Nanobody substitutions against a 3-oxoacyl-(acyl-carrier-protein) reductase

Target, the reductase from Acidobacteriota (possibly one domain of it): MQNSPNKNALIFGGASGIGGATARIMIEQGARVTIADVRRPSGWADEAAQYVDCDVRDPEQVGNAVRCAAAQAPLDWLVYSTGIQHYGSVVSTPVEEYDLVQSINSRGAFLACRAAIPEMRNGGAIVLVSSVQALATQKGVAAYAASKGTLEALMRAMAVDHAKDNIRVNSVLPGTVDTPMVRSSAARFGGTDGLEQTLQQWGDSHPLGRVAHAEEIANLIAFLLSDKASFITGASYRVDGGLLAQLAVRL

Starting binder, a 122-residue nanobody: QVQLQESGGGLVQAGGSLRLSCAASGSISSNNRMGWYRQAPGKEREFVATILSSGYANYADSVKGRFTISRDNAKNTVYLQMNSLKPEDTAVYYCAVGLGETEGGTGYVLYWGQGTQVTVSS

Here is the predicted structure of the unmutated complex.
Amino acid sequence: MQNSPNKNALIFGGASGIGGATARIMIEQGARVTIADVRRPSGWADEAAQYVDCDVRDPEQVGNAVRCAAAQAPLDWLVYSTGIQHYGSVVSTPVEEYDLVQSINSRGAFLACRAAIPEMRNGGAIVLVSSVQALATQKGVAAYAASKGTLEALMRAMAVDHAKDNIRVNSVLPGTVDTPMVRSSAARFGGTDGLEQTLQQWGDSHPLGRVAHAEEIANLIAFLLSDKASFITGASYRVDGGLLAQLAVRL
Amino acid sequence: QVQLQESGGGLVQAGGSLRLSCAASGSISSNNRMGWYRQAPGKEREFVATILSSGYANYADSVKGRFTISRDNAKNTVYLQMNSLKPEDTAVYYCAVGLGETEGGTGYVLYWGQGTQVTVSS
């Protein structure tokens, strides 16, 4: 697990958050890493990983990111961590905003896997970053929750279809993770001055009493991609600090 | 649809300051991110700064500490205060509107402005 000198990885959404933490772990393990994102990662990746500018809504940009990653060797590992949060009920959400959320969170994963699987010529593994919101939800996240549910169905379908190709496909379902996306959501609800208090309040909803670090999710992703997970495919893995194991009961 | 109108570009000496503004016509929801990108001659368009309706802002490393983004939600207007300008900041600056909270940074752009020229002379 800690030594991957012959592995070739492509990480969509790899510039920060969970994807960035995953990229960092893989670089430390000696893997070749390509990061596909709409923004270049901070300096930790300058010479350690290849960056490709990629809007996941555009099939040609996705295809280019895969070609760059597979230029010198077949792909072994694919991670789809790209996503956007969205707030609104079914009734309150403009159709255009719903379509955009799906185009990034769901269709983008389809496009990424469609392009990458033919380049995984020696087999490999895929991880989709979903959410606990695919299994349970809160008020006002209809488009987001739907998009993450789509990832679960897509994961199972690809696992079944590509087992013959020696490709394993799994998903991770995080609870609340300290990432730029979650910090921007915390500012939305608690203001920029109350951000840390909001994160702690959200952390208190988890039996472990805190939000996760991105590295804690990335460790599970790295395990699922590794040969130690060789009999694991088509599976959804909660990594949520116990959030969904409890009843939401006030005492 | 949303239309974006930039203003405030121009010529300025190195070390000087300039303030850009961009007004959005049409519906901007609290889920929208407003921001600025720029394109220098011979280079690809690059991210400069974004801000959510909450005031949560992100900056490119090259402009941190020199540029400040702000937003007036009532007017659907975003501003970029550019201080300590360098010749390397010379570019066409584009206003952008996209969806908000994103994994991996600045988000995806839905609408672009037409751009305003900023020229920094040495």
């Amino acid at each position: 697990m800690q030594n991957s000198p012959n592995k070739n990885a492509l990480i969509f959404g790899g510039a920060s958050g969970i994807g960035g933490a995953t990229a960092r772990i893989m670089i430390e393990q000696g893997a070749r890493v390509t990061i596909a994102d709409v923004r270049r990662p901070s300096g930790w990746a300058d010479e350690a990983a290849q960056y490709v500018d990629c809007d996941v809504r555009d099939p040609e940009q996705v295809g280019n990111a895969v070609r760059c990653a597979a230029a010198q060797a077949p792909l072994d590992w694919l991670v789809y961590s790209t996503g956007i949060q969205h707030y609104g009920s079914v009734v309150s959400t403009p159709v255009e905003e719903y379509d955009l959320v799906q185009s990034i969170n769901s269709r983008g994963a389809f496009l990424a896997c469609r392009a990458a699987i033919p380049e995984m010529r020696n087999g490999g593994a895929i991880v989709l970053v979903s959410s606990v919101q695919a299994l349970a939800t809160q008020k006002g996240v209809a488009a987001y929750a739907a998009s993450k549910g789509t990832l679960e169905a897509l994961m199972r379908a690809m696992a079944v279809d590509h087992a013959k190709d020696n490709i394993r496909v799994n998903s991770v379902l995080p609870g609340t993770v300290d990432t730029p996306m979650v910090r921007s959501s915390a500012a939305r609800f608690g203001g920029t001055d109350g951000l840390e208090q909001t994160l702690q309040q959200w952390g208190d909803s988890h039996p472990l009493g805190r939000v996760a670090h991105a590295e804690e999710i990335a460790n599970l992703i790295a395990f699922l991609l590794s040969d130690k997970a060789s009999f694991i495919t088509g599976a959804s893995y909660r990594v949520d600090g116990g959030l969904l194991a409890q009843l939401a009961v006030r005492l | 649809q949303v239309q974006l109108q930039e203003s405030g570009g121009g010529l300025v000496q190195a070390g000087g300051s300039l303030r850009l503004s961009c007004a959005a016509s049409g519906s901007i929801s609290s889920n929208n991110r407003m921001g600025w990108y720029r394109q220098a001659p011979g280079k690809e368009r690059e991210f400069v700064a974004t801000i959510l309706s909450s005031g949560y802002a992100n900056y490119a490393d090259s402009v941190k500490g020199r540029f400040t983004i702000s937003r007036d939600n009532a007017k659907n207007t975003v501003y970029l205060q550019m201080n300590s300008l360098k010749p390397e900041d010379t570019a066409v600056y584009y206003c952008a509107v996209g969806l908000g909270e994103t994994e991996g940074g600045t988000g995806y752009v839905l609408y672009w402005g037409q751009g305003t020229q900023v020229t920094v002379s040495s």

The target site includes loops around Ser16, Arg39, Val56 and Ile84 to Tyr87, with helical stretches from Glu96 to Ile104 and Pro180 to Arg188. Every structure and binding outcome here comes from computation, not experiment. Numbering is sequential along each chain and follows no antibody scheme. Each step makes one substitution in the binder and is compared with the best design so far.

1. Is the Tyr108 to Gln variant worth pursuing for binding? Prediction: No, it binds far worse. In CDR3, the tyrosine lies against target Val38, Asp55, Val56, Arg57, Thr82 and Ile104. With glutamine, no reliable binding arrangement emerges, suggesting that this patch needs a broad ring to cover it. Tyr108 stays.

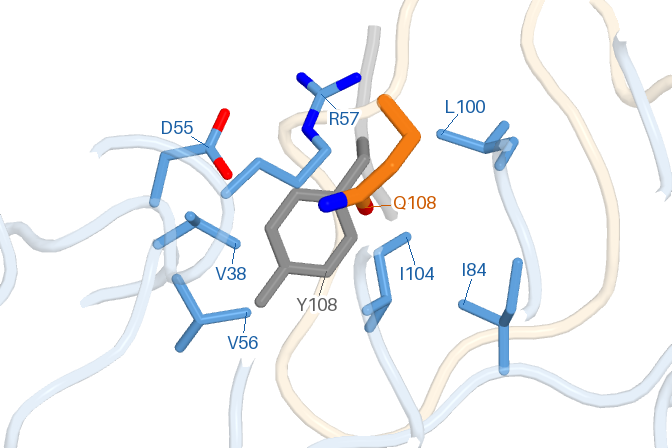
Tyr108 to Gln, old side chain gray and new orange, with target residues in blue, including Val38, Val56 and Ile104. The close-ups each come from a single predicted structure, whose polar contacts are dashed; the discussion ignores those that don't recur across predictions.

2. In the model, does Leu110 to Arg tighten or loosen the complex? Prediction: It tightens it. This CDR3 leucine rests on target Leu100. Arginine keeps that contact and adds a salt bridge to target Glu97, so its long carbon stem and positive tip appear to suit both neighbors. Arg110 is carried forward.

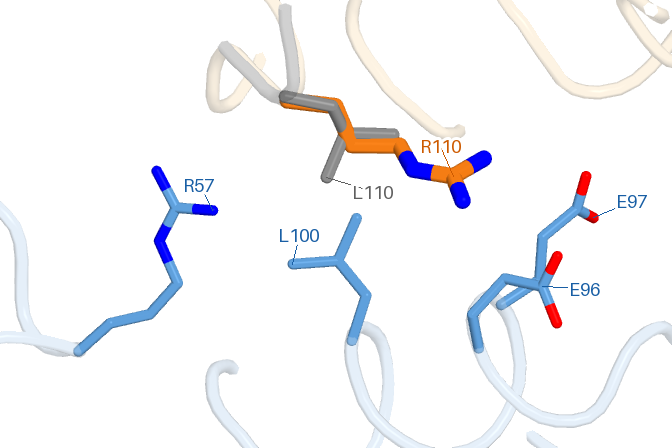
Leu110 to Arg, with target Arg57, Glu96, Glu97 and Leu100.

3. Is binding impaired by Leu99 to Asn? Prediction: Yes, severely. Leu99 in CDR3 nestles among target Ile84, His86, Glu97 and Leu100, whereas the variant cannot be placed with confidence. A short polar amide is probably a poor match for this largely nonpolar surface. Leu99 stays.

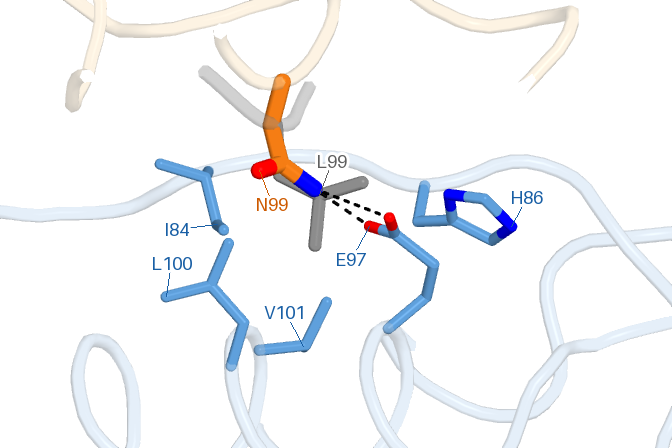
Leu99 to Asn, with target Ile84, His86, Glu97 and Leu100.

4. Does Ser30 to Ala help or harm binding? Prediction: Neither, really. This CDR1 serine hydrogen-bonds to target Arg188 through both side chain and backbone, and alanine keeps the backbone bond. Backbone bonds from binder Thr102 to target Met181 and binder Gly104 to target Ser16 also disappear. The hydroxyl seems dispensable, but with no gain, Ser30 remains.

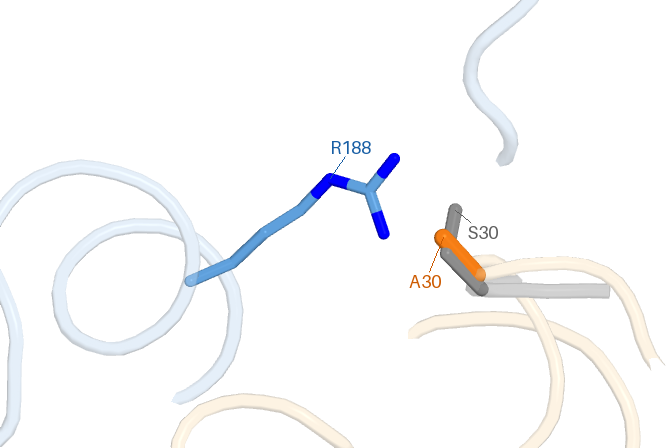
Ser30 to Ala, with target Arg188.

5. Does binding survive Leu99 to Met intact? Prediction: Yes, it is about the same. Like leucine, methionine meets target Ile84, His86, Glu97 and Leu100, although binder Thr102 loses contact with target Ile84. Taken with the asparagine result, this suggests that hydrophobic bulk matters more here than exact shape. Leu99 is kept.

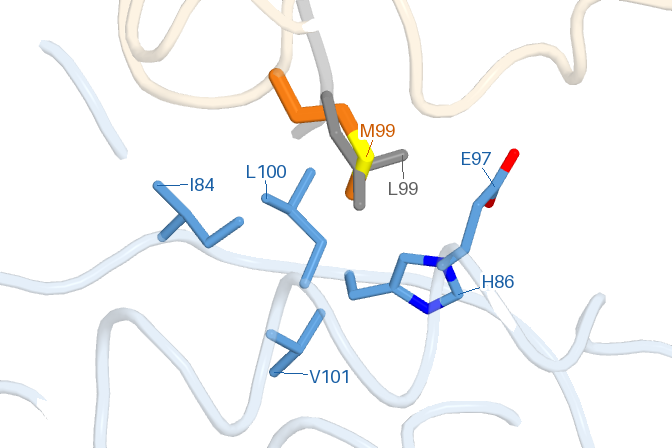
Leu99 to Met, with target Ile84, His86, Glu97 and Leu100.

6. If only improvements in binding count, does Val109 to Ser qualify? Prediction: It doesn't; binding goes down. The backbone of this CDR3 valine hydrogen-bonds to target Arg57, which serine only grazes. Despite new contacts at binder Glu103 and Tyr108, the losses include binder Arg110's salt bridge to target Glu97 and binder Leu99's contact with target Ile84. Branched valine may hold the loop in shape, and it stays.

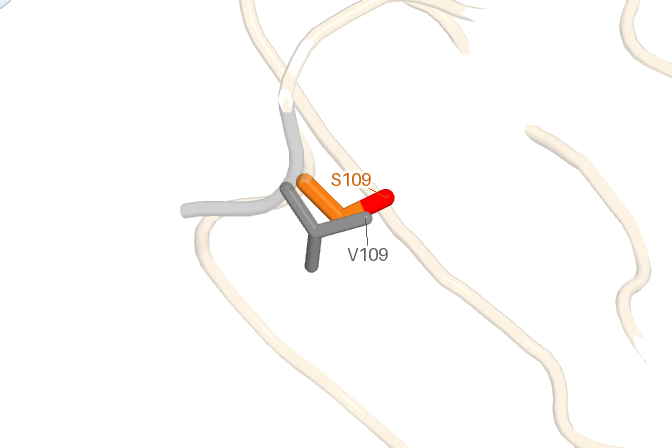
Val109 to Ser, with no target residue near enough to draw.

7. Is the Asn31 to Asp variant worth pursuing? Prediction: No, it binds far worse. Asn31 in CDR1 sits against target His86 and Tyr87 and hydrogen-bonds to the latter's backbone. Aspartate yields no dependable complex. It is similar in size, so the likely cause is its negative charge or the loss of the amide's hydrogen-bond donor. Asn31 stays.

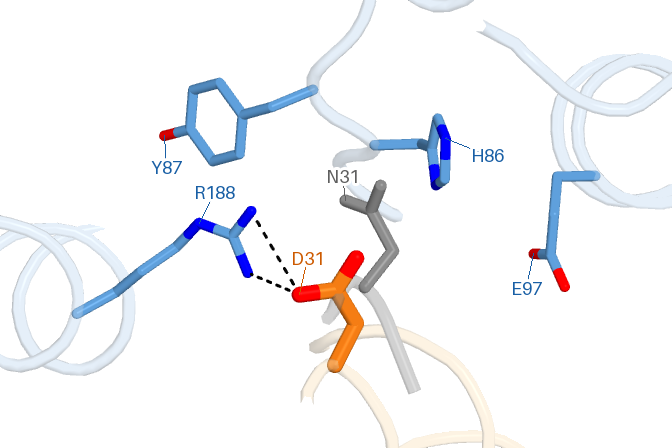
Asn31 to Asp, with target His86, Tyr87, Glu97 and Arg188.

8. Does Gly100 to Leu tighten or loosen the modelled complex? Prediction: It loosens it greatly. This CDR3 glycine only brushes target Gln85, yet with leucine the binder finds no convincing position. The loop may need glycine's small size or its unusual backbone freedom. Gly100 stays.

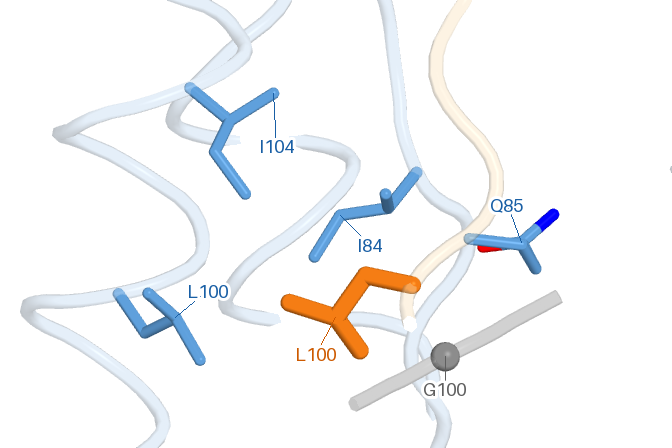
Gly100 to Leu, laid onto the earlier design's pose, with target Ile84, Gln85, Leu100 and Ile104.

9. Is binding impaired by Tyr111 to Glu? Prediction: Not at all; it is enhanced. Neither residue makes a lasting target contact from this CDR3 position, and backbone hydrogen bonds from binder Thr102 to target Met181 and binder Gly104 to target Ser16 are lost. The contacts do not explain the gain. Glu111 joins Arg110 in the best design so far.

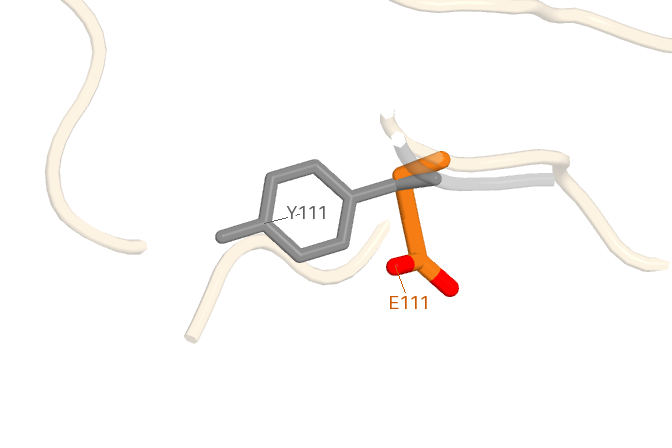
Tyr111 to Glu, with no target residue near enough to draw.

10. Does Arg33 to Leu help or harm binding? Prediction: It harms it. This CDR1 position has no consistent target contact either way. However, binder Arg110 loses its salt bridge to target Glu97, while binder Tyr108 gains contact with target Arg57. The effect is presumably indirect, perhaps through the positioning of CDR3. Arg33 stays.

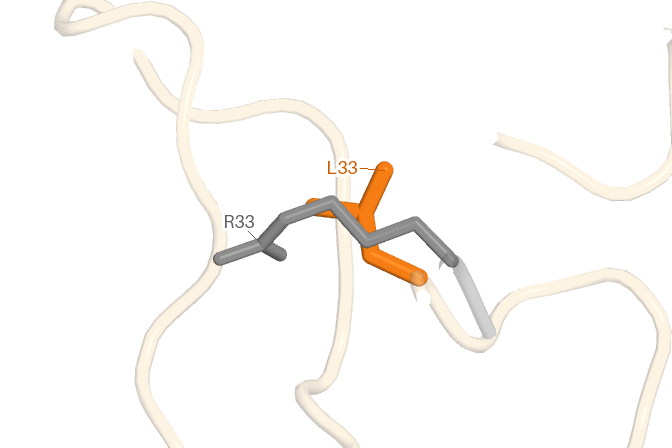
Arg33 to Leu, with no target residue near enough to draw.

11. Does binding survive Ser54 to Asn intact? Prediction: Yes, essentially unchanged. The CDR2 serine skims target Ala187 and Arg188, and the longer asparagine hydrogen-bonds to the backbone of Ala187. That bond may merely replace one with water. Ser54 is kept.

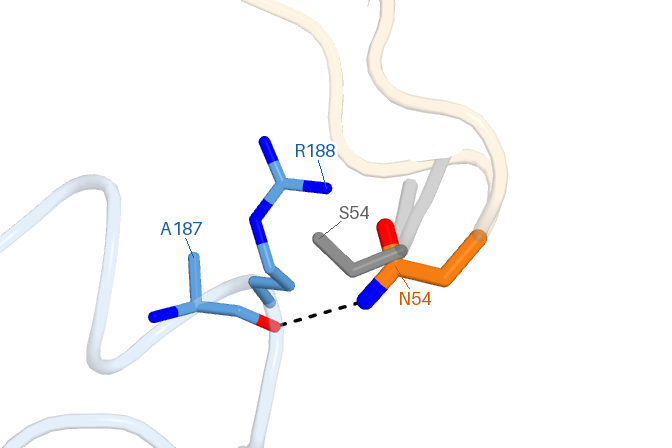
Ser54 to Asn, with target Ala187 and Arg188.

12. Does Gly107 to Asp qualify as an improvement? Prediction: It doesn't; binding falls. This CDR3 glycine lightly touches target Val38 and Arg39. Aspartate retains only the faint Val38 contact and forms no salt bridge with Arg39, while binder Glu101 parts from target Met181. A nearby opposite charge seems insufficient to offset disturbing the loop. Gly107 stays.

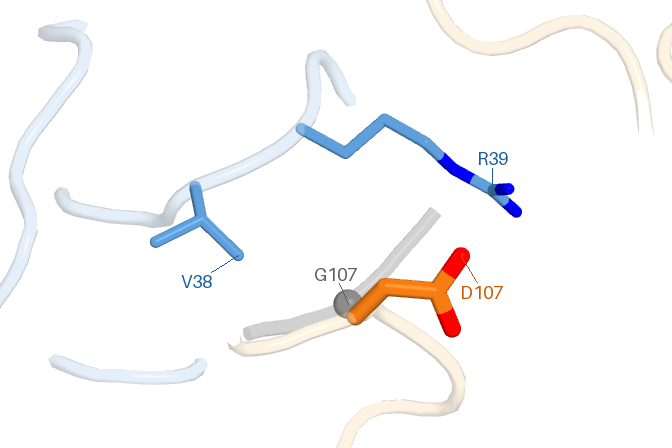
Gly107 to Asp, with target Val38 and Arg39.

13. Is the Tyr56 to Asn variant worth pursuing? Prediction: No, it binds worse. The CDR2 tyrosine covers target Ser184, Ala187 and Thr192. Asparagine trades this for a hydrogen bond to the Ala187 backbone, and binder Glu101 gains a salt bridge to target Arg188. These polar gains apparently cannot replace the ring. Tyr56 stays.

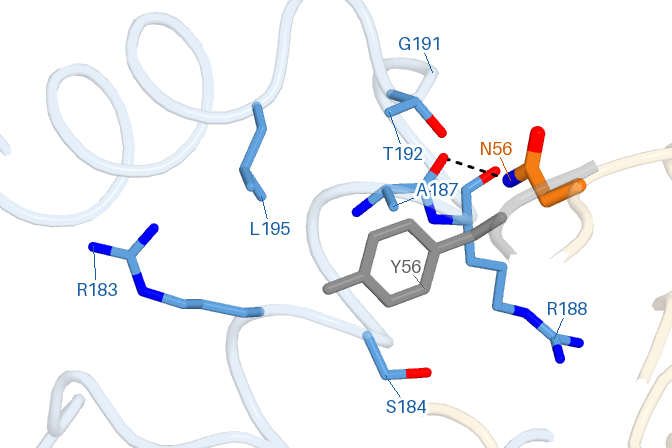
Tyr56 to Asn, with target Ser184, Ala187, Arg188 and Thr192.

14. Does Tyr56 to Phe tighten or loosen the modelled complex? Prediction: Neither; it is about the same. Of tyrosine's contacts, phenylalanine retains only target Thr192, yet it avoids the penalty seen with asparagine. The ring therefore seems to matter more than the hydroxyl. Tyr56 is kept.

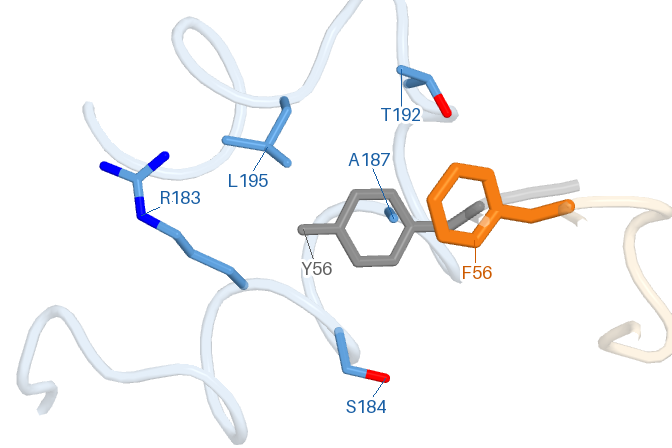
Tyr56 to Phe, with target Ser184, Ala187 and Thr192.

15. Is binding impaired by Gly100 to Val? Prediction: Yes, severely. Glycine makes only glancing contact with target Ile84 and Gln85, but valine, like leucine, leaves no trustworthy complex. This strengthens the inference that the loop lacks the room or the backbone geometry for a bulky side chain here. Gly100 stays.

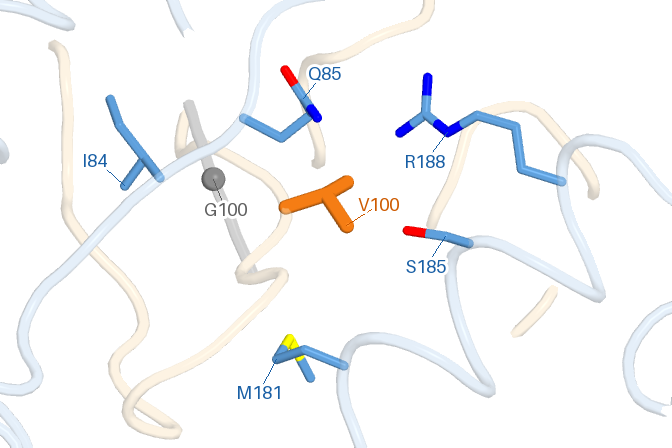
Gly100 to Val, with target Ile84, Gln85, Met181 and Arg188.

16. Does Arg110 to Ala help or harm binding? Prediction: It harms it greatly. In the best design so far, arginine forms salt bridges with target Glu96 and Glu97, whereas alanine makes no sustained contact. Binder Glu101 shifts from target Met181 to Arg188, and binder Gly104 gains backbone hydrogen bonds to target Ser16 and Arg39. These apparently cannot make up for the lost reach and charge. Arg110 stays.

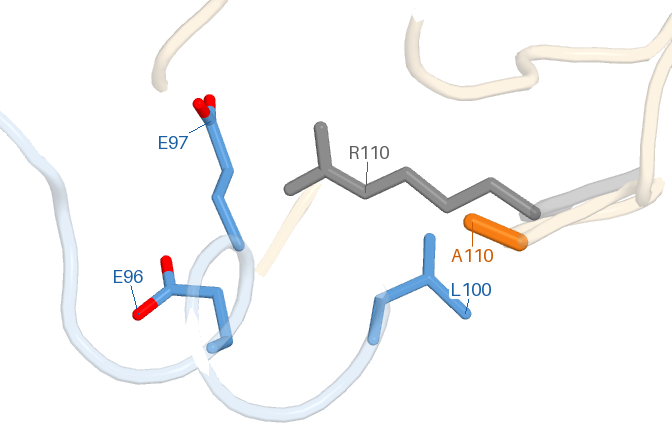
Arg110 to Ala, with target Glu96, Glu97 and Leu100.

The best design overall carries Leu110 to Arg and Tyr111 to Glu. It is predicted to bind far better than the starting nanobody, with moderate confidence in the modelled interface.

Final sequence: QVQLQESGGGLVQAGGSLRLSCAASGSISSNNRMGWYRQAPGKEREFVATILSSGYANYADSVKGRFTISRDNAKNTVYLQMNSLKPEDTAVYYCAVGLGETEGGTGYVREWGQGTQVTVSS

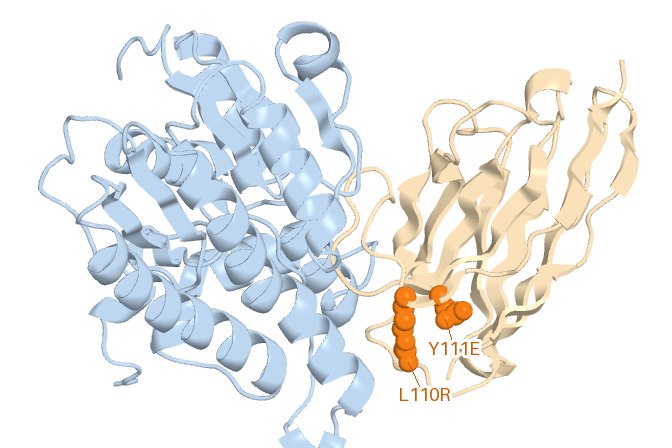
The whole final complex, target pale blue and binder pale orange, with the substituted side chains Arg110 and Glu111 as orange spheres.

The predictions favor a binder that grips this target mainly through CDR3. They call for tyrosine at 108 against target Val38, Val56 and Ile104, a hydrophobic leucine or methionine at 99 against target Ile84, His86 and Leu100, and a long, positive arginine at 110 facing target Glu96 and Glu97. Outside CDR3, they favor the neutral amide of Asn31 beside target His86 and Tyr87, and an aromatic ring at 56 near target Thr192.

They also favor binder Gly100, Gly107, Val109 and Arg33, possibly for loop shape, and Glu111, for reasons the contacts leave open. Binder positions 30 and 54 tolerate the substitutions tried. The changes to avoid are bulk at 100, negative charge at 31 or 107, polar amides at 56, 99 or 108, and shortening 110 to alanine.